# Designing a minibinder against a Paenibacillus HNH endonuclease

This site on a Paenibacillus HNH endonuclease posed a mixed chemical problem: aromatic side chains lay among arginines and lysines, so a binder had to cover nonpolar rings while accommodating the charges around them.

Target sequence: MSAFGFHPVQKPKHKRNKPTAKQRGLISKDVYAAAMERSGGRCERCGKAGELQCAHLLRRWQIEGETMVNDVAMLCGPSVNSGTCHHYVDYTKEGKQWGYDFRERLYGR

Starting binder, 83 residues: SLEERFEEYITRAFPEMRRRPGRGEIINEVFDDFMDDFLEYPPDEQREFLRVARRVAERIRGESEPAQAIFDLVEEAIRFFLQ

Predicted structure:
């Protein structure tokens, strides 16, 4: 029986337990709370109070490590409504660029 | 191959986009799901895919709203991985 070394298959699933982009995109309670405090309870793009959502400023596959407070913004939602800032940042080219620029400002760049 | 995976994801997205009242939200979600697979490939395969995808996306851009969305997403990935 030579199955031990002659048929190389990926065996150690524990070694491949890396977080997916979806897992790296998870927003912790601490990050949410810090973003809300930074926002003062208002949309960080338009300034309206109301139904805020914590929105990523970059795509989840662009995140290295885990989502940090400067990777997110509190934006009016929901993202499925085309009149909200969350929709603008998620689904328009101009909005995505605004999100990248806002993130750069948060990091002092 | 990454090309076959990409085509599989995009083919799934087009029927949903015709039904959806919003613009390109479905294609963005499908592309992000594809990018989970993309991240597991070696860098050389990632780069080759993006070069091919750019040529294809450039050829079809402007043909429809889904095609323009694909072009914009491929350009985003190129700026991130090939810059």
């Amino acid at each position: 029986m030579s199955a031990f070394g002659f048929h190389p298959v990926q065996k150690p699933k524990h070694k491949r337990n890396k977080p997916t982009a979806k897992q790296r995109g998870l927003i912790s309670k601490d990050v949410y709370a810090a973003a809300m405090e930074r926002s003062g309870g208002r949309c960080e793009r338009c300034g309206k109070a109301g139904e805020l959502q914590c929105a990523h400023l970059l795509r989840r596959w662009q995140i290295e490590g885990e989502t940090m407070v400067n990777d997110v913004a509190m934006l009016c939602g929901p993202s499925v409504n085309s009149g909200t800032c969350h929709h603008y940042v998620d689904y328009t080219k101009e909005g995505k660029q605004w999100g990248y620029d806002f993130r750069e400002r948060l990091y002092g760049r | 191959s990454l090309e076959e995976r990409f085509e599989e994801y995009i083919t799934r997205a087009f029927p949903e986009m015709r039904r959806r009242p919003g613009r390109g939200e479905i294609i963005n979600e499908v592309f992000d799901d594809f990018m989970d697979d993309f991240l597991e490939y070696p860098p050389d395969e990632q780069r080759e895919f993006l070069r091919v995808a750019r040529r294809v996306a450039e050829r079809i851009r402007g043909e429809s709203e889904p095609a323009q969305a694909i072009f914009d997403l491929v350009e985003e990935a190129i700026r991130f991985f090939l810059q």

In the starting model, binder F31, D32, M35 and L39 on helix 2 and A77, F80 and F81 on helix 4 surrounded target W61. Binder D32 and E76 formed salt bridges with target R59. All structures and all shifts in binding were computed, and none was checked by measurement. Each step was compared with the incumbent, the best design up to that point.

## 1. M35I

The M35I form of the binder was predicted to grip the target about as tightly as the start. Isoleucine on helix 2 lay against target W61 as methionine had, though the binder shifted, suggesting that either aliphatic side chain could serve. The change was not kept.

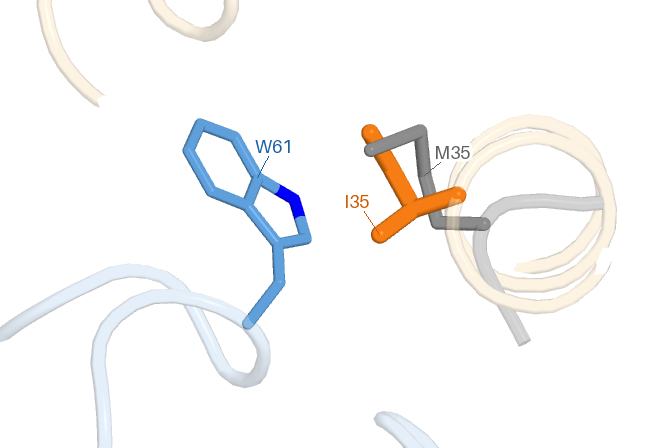
M35I beside target W61, with the old binder overlaid on the new pose, the old side chain gray, the new one orange and target residues blue. Only one of the repeated predictions is pictured each time, with dashes for its possible hydrogen bonds; only those that persist from model to model count as bonds in the text.

## 2. E76P

Given E76P, the binder was expected to bind worse. The change removed the carboxylate that paired with target R59, and no reliable pose emerged. Proline, which lacks a backbone NH, may also have distorted helix 4.

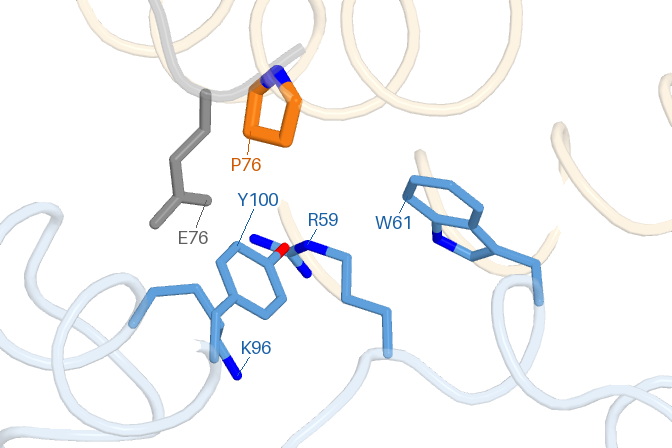
E76P with target R59, W61, K96 and Y100.

## 3. E25I+E76D

The computed affinity conferred by E25I+E76D roughly equalled the incumbent's. On helix 2, binder E25 had hydrogen-bonded to target H87 and touched Y91, whereas I25 rested against target V80 and Y91. The shorter binder D76 lost the salt bridge to target R59 and only grazed W61 and Y100. New nonpolar contact may have offset that loss, but neither change was kept.

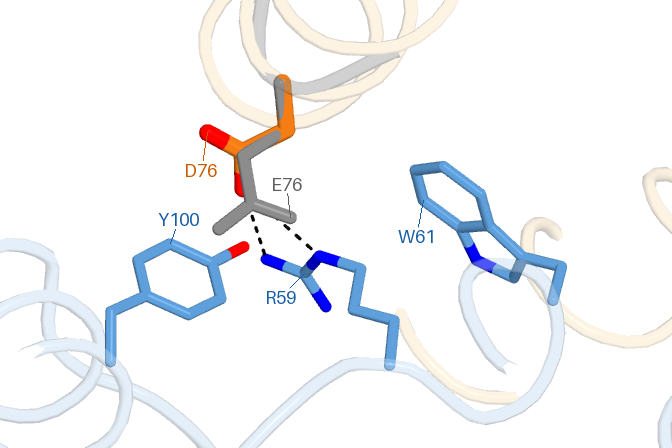
E76D with target R59, W61 and Y100, the old binder overlaid on the new pose.

## 4. M35F

The modelled grip of the M35F variant loosened, and it could not be placed with confidence. Since methionine and isoleucine both fitted against target W61, a rigid ring was probably too bulky here.

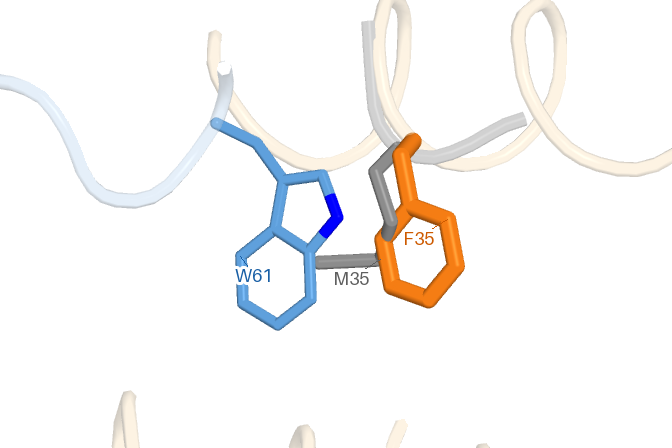
M35F beside target W61, overlaid on the earlier pose.

## 5. E29F

The E29F form was predicted to hold the target less tightly. Binder E29 on helix 2 had only brushed target Y91, and the variant had no dependable pose, so the contacts did not explain the loss.

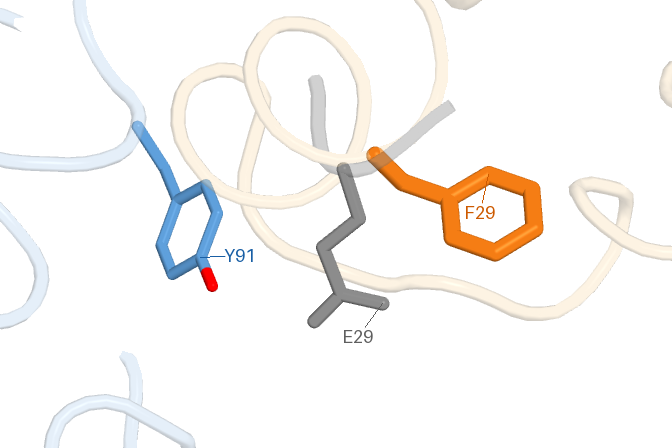
E29F beside target Y91, overlaid on the earlier pose.

## 6. D32H

With D32H, the binder was expected to bind worse. On helix 2, the aspartate had paired with target R59 and made hydrogen bonds to R60 and W61. The variant's pose was uncertain, but a larger, mostly neutral histidine plausibly suited this basic patch less well.

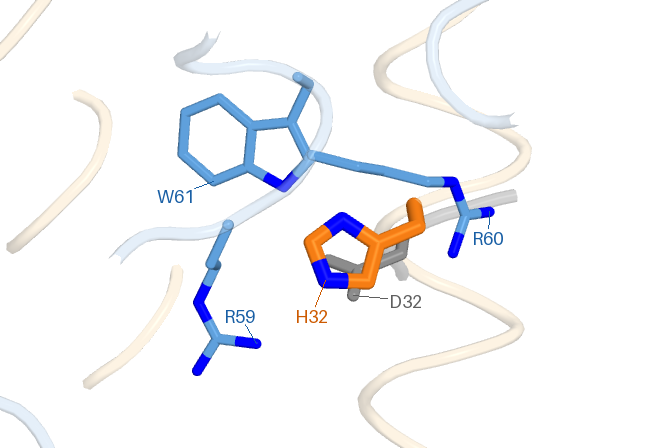
D32H with target R59, R60 and W61, overlaid on the earlier pose.

## 7. E25M+D32F

The predicted affinity conferred by E25M+D32F trailed the incumbent's, and no trustworthy pose was found. Helix 2 lost the acids that had engaged target H87 and R59. This fitted a preference for aspartate at binder position 32, although the two changes were not separated.

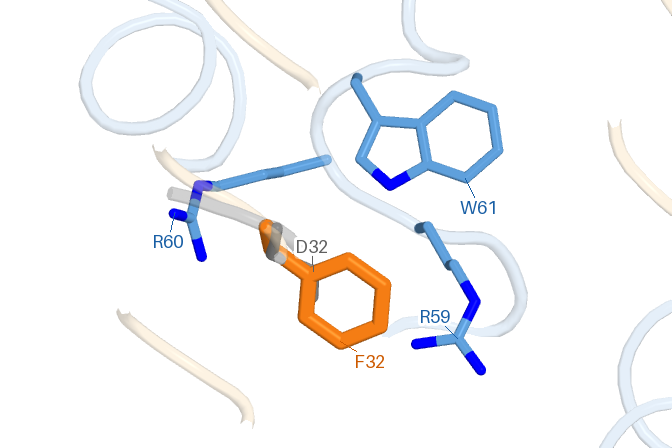
D32F with target R59, R60 and W61, overlaid on the earlier pose.

## 8. F80Y

The computed grip of the F80Y variant loosened. Binder F80 on helix 4 had lain against target W61 and Q62, while the tyrosine version found no secure placement. Its added hydroxyl may have been costly to bury without a suitable partner.

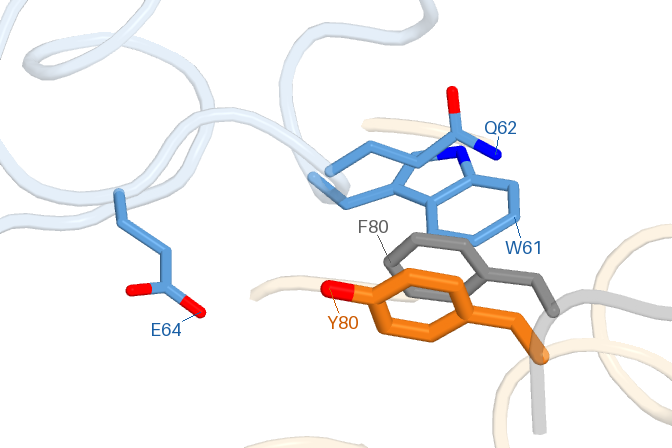
F80Y with target W61, Q62 and E64.

## 9. P15A+A69R

The P15A+A69R form was predicted to grip more tightly and became the incumbent. On helix 4, where alanine had made no lasting contact, binder R69 formed a salt bridge and a hydrogen bond with target D90 and leaned on Y91. These probably outweighed its nearness to the like-charged target R59 and the hydrogen bonds that binder N28 and D32 lost as the pose moved. Position 15 on helix 1 had no stable target contact in either form, though an indirect contribution remained possible.

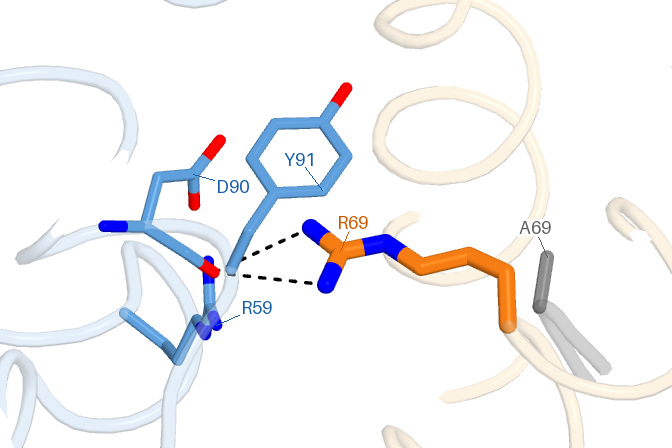
A69R with target R59, D90 and Y91, the old binder overlaid on the new pose.

## 10. A77K

Given A77K, the binder was expected to bind far worse. The small alanine on helix 4 had sat directly against target W61. The variant gave no reliable pose, probably because a long, charged lysine could not fit that nonpolar space.

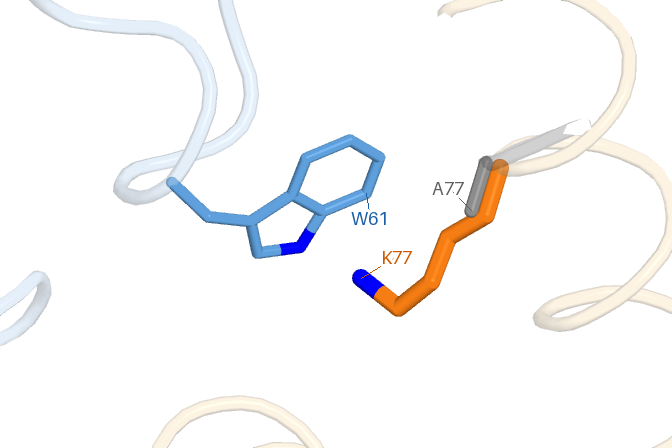
A77K beside target W61, overlaid on the earlier pose.

## 11. F31Y+D32S

The modelled affinity conferred by F31Y+D32S fell below the incumbent's, with the pose left uncertain. On helix 2, binder F31 had contacted target W61, while D32 by now only skimmed target A21, R60 and W61. Either the new ring hydroxyl or the lost negative charge could have been responsible.

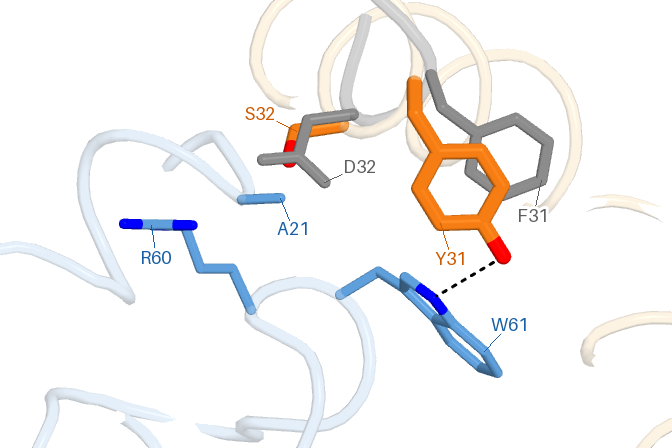
F31Y+D32S with target A21, R60 and W61.

## 12. R12A

The predicted grip of the R12A variant neither tightened nor loosened appreciably. Alanine on helix 1 touched target F6, where arginine had had no regular partner. The pose moved, and target W61 gained contacts with binder D32 and E76 but lost that with F80, perhaps an even trade. The incumbent stayed.

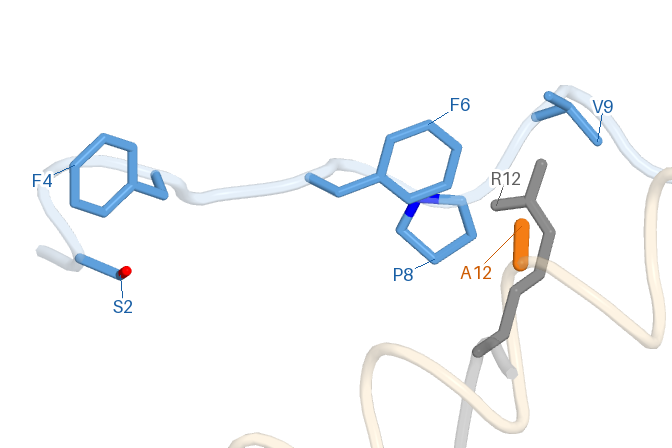
R12A with target S2, F4, F6, P8 and V9.

## 13. R20Y

The R20Y form was computed to grip more tightly, and the change was carried forward. This binder loop position made no persistent target contact before or after. The pose shifted, but the contacts offered no explanation for the gain.

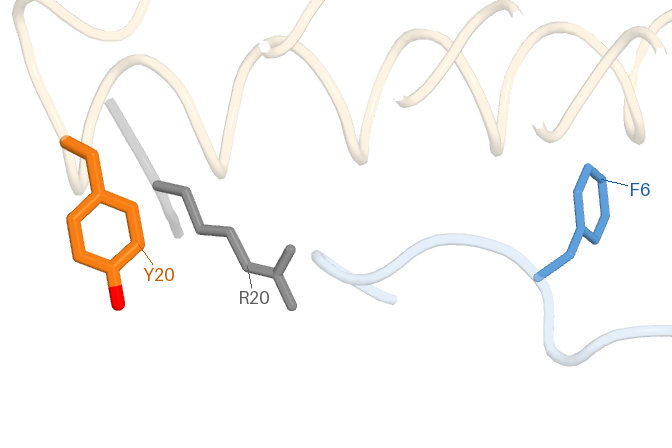
R20Y with target F6.

## 14. F80W

With F80W, the binder was expected to bind far better, and it became the incumbent. Tryptophan on helix 4 kept phenylalanine's contacts with target W61 and Q62 and also reached L58 and Y100. Its broader ring probably filled this surface better, without tyrosine's projecting hydroxyl. In the adjusted pose, binder D36 paired with target R24, and binder E76 and R79 met target K96 and K93 respectively, while binder F31 left target W61.

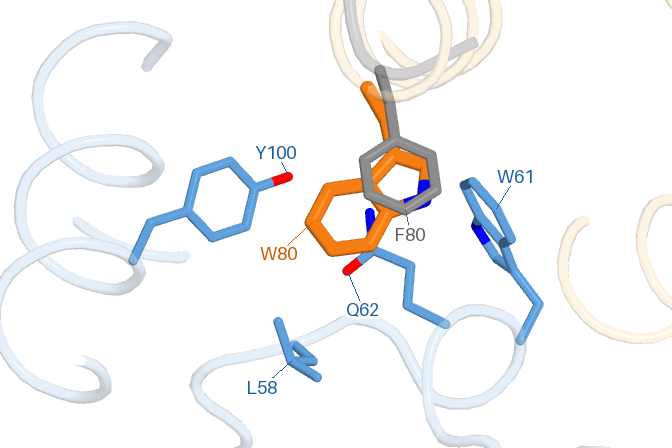
F80W with target L58, W61, Q62 and Y100.

## 15. I26N

The predicted affinity conferred by I26N trailed the incumbent's by a wide margin. Binder I26 on helix 2 had no sustained target contact, and asparagine only grazed target Y91. As the pose moved, binder D36 lost contacts with target A21, and binder D37 its packing against target K11. Isoleucine may have supported the binder's own fold and so positioned the helix.

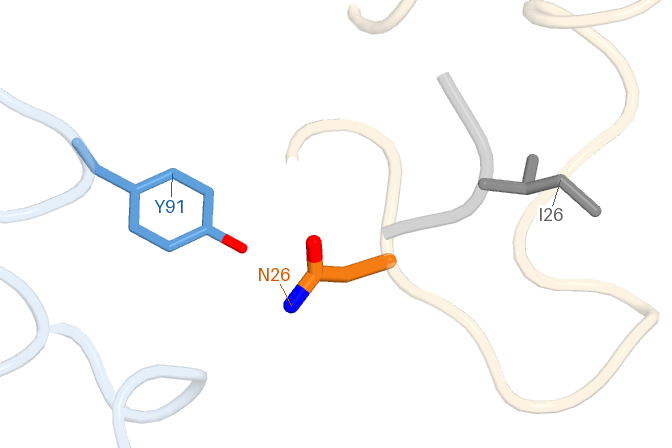
I26N beside target Y91, the old binder overlaid on the new pose.

## 16. N28L+W80F

The modelled grip of the N28L+W80F variant loosened sharply. Leucine on helix 2 replaced a hydrogen bond to target D90 with packing against D90 and Y91. Binder F80 no longer reached target L58 or Y100, and the salt bridges from binder D36 and D37 to target R24 and K11 disappeared. Step 14 suggested that losing tryptophan was costly, but the share due to N28L was unknown.

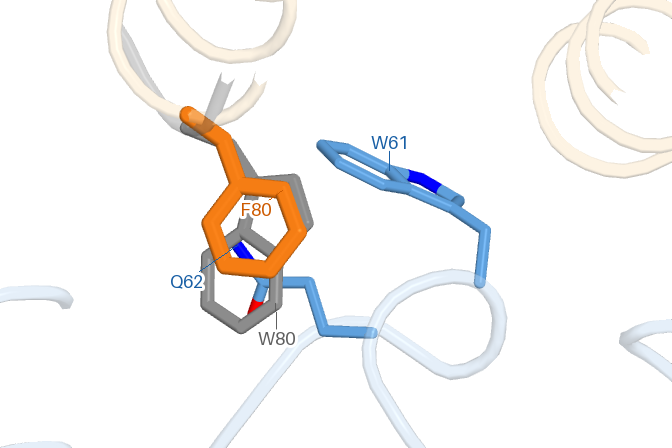
W80F with target W61 and Q62, the old binder overlaid on the new pose.

## The resulting design and the target's preferences

The best design came from step 14 and carried P15A+R20Y+A69R+F80W. It had a confidently modelled interface and was predicted to bind far better than the start.

Final sequence: SLEERFEEYITRAFAEMRRYPGRGEIINEVFDDFMDDFLEYPPDEQREFLRVARRVAERIRGESEPAQRIFDLVEEAIRWFLQ

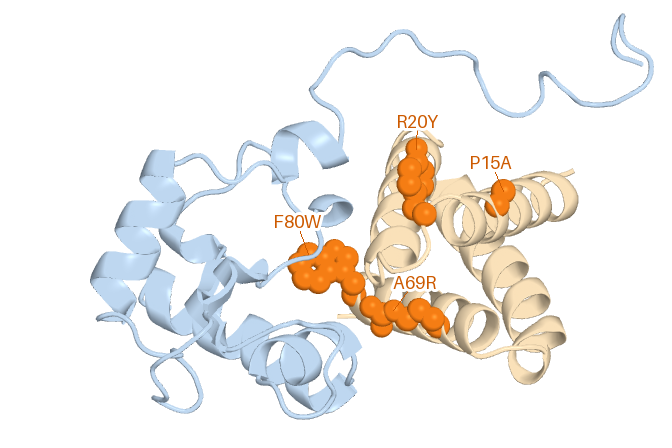
The final complex, with the target pale blue, the binder pale orange and side chains that differ from the start as orange spheres.

The predictions favored a close nonpolar fit around target W61, supplied by an aliphatic residue at binder position 35, a small alanine at 77, phenylalanine at 81 and especially tryptophan at 80, which also reached target L58 and Y100.

Around that center, they favored complementary polar groups. Binder D36 and D37 faced the target's basic K11, R16 and R24, binder E76 paired with target R59, and binder N28 and R69 engaged target D90. Binder Y20 and I26 were also preferred despite lacking stable target contacts.

The models disfavored phenylalanine at binder positions 29 and 35, histidine at 32, proline at 76 and tyrosine at 80. Among single changes, they weighed most heavily against lysine at 77 and asparagine at 26.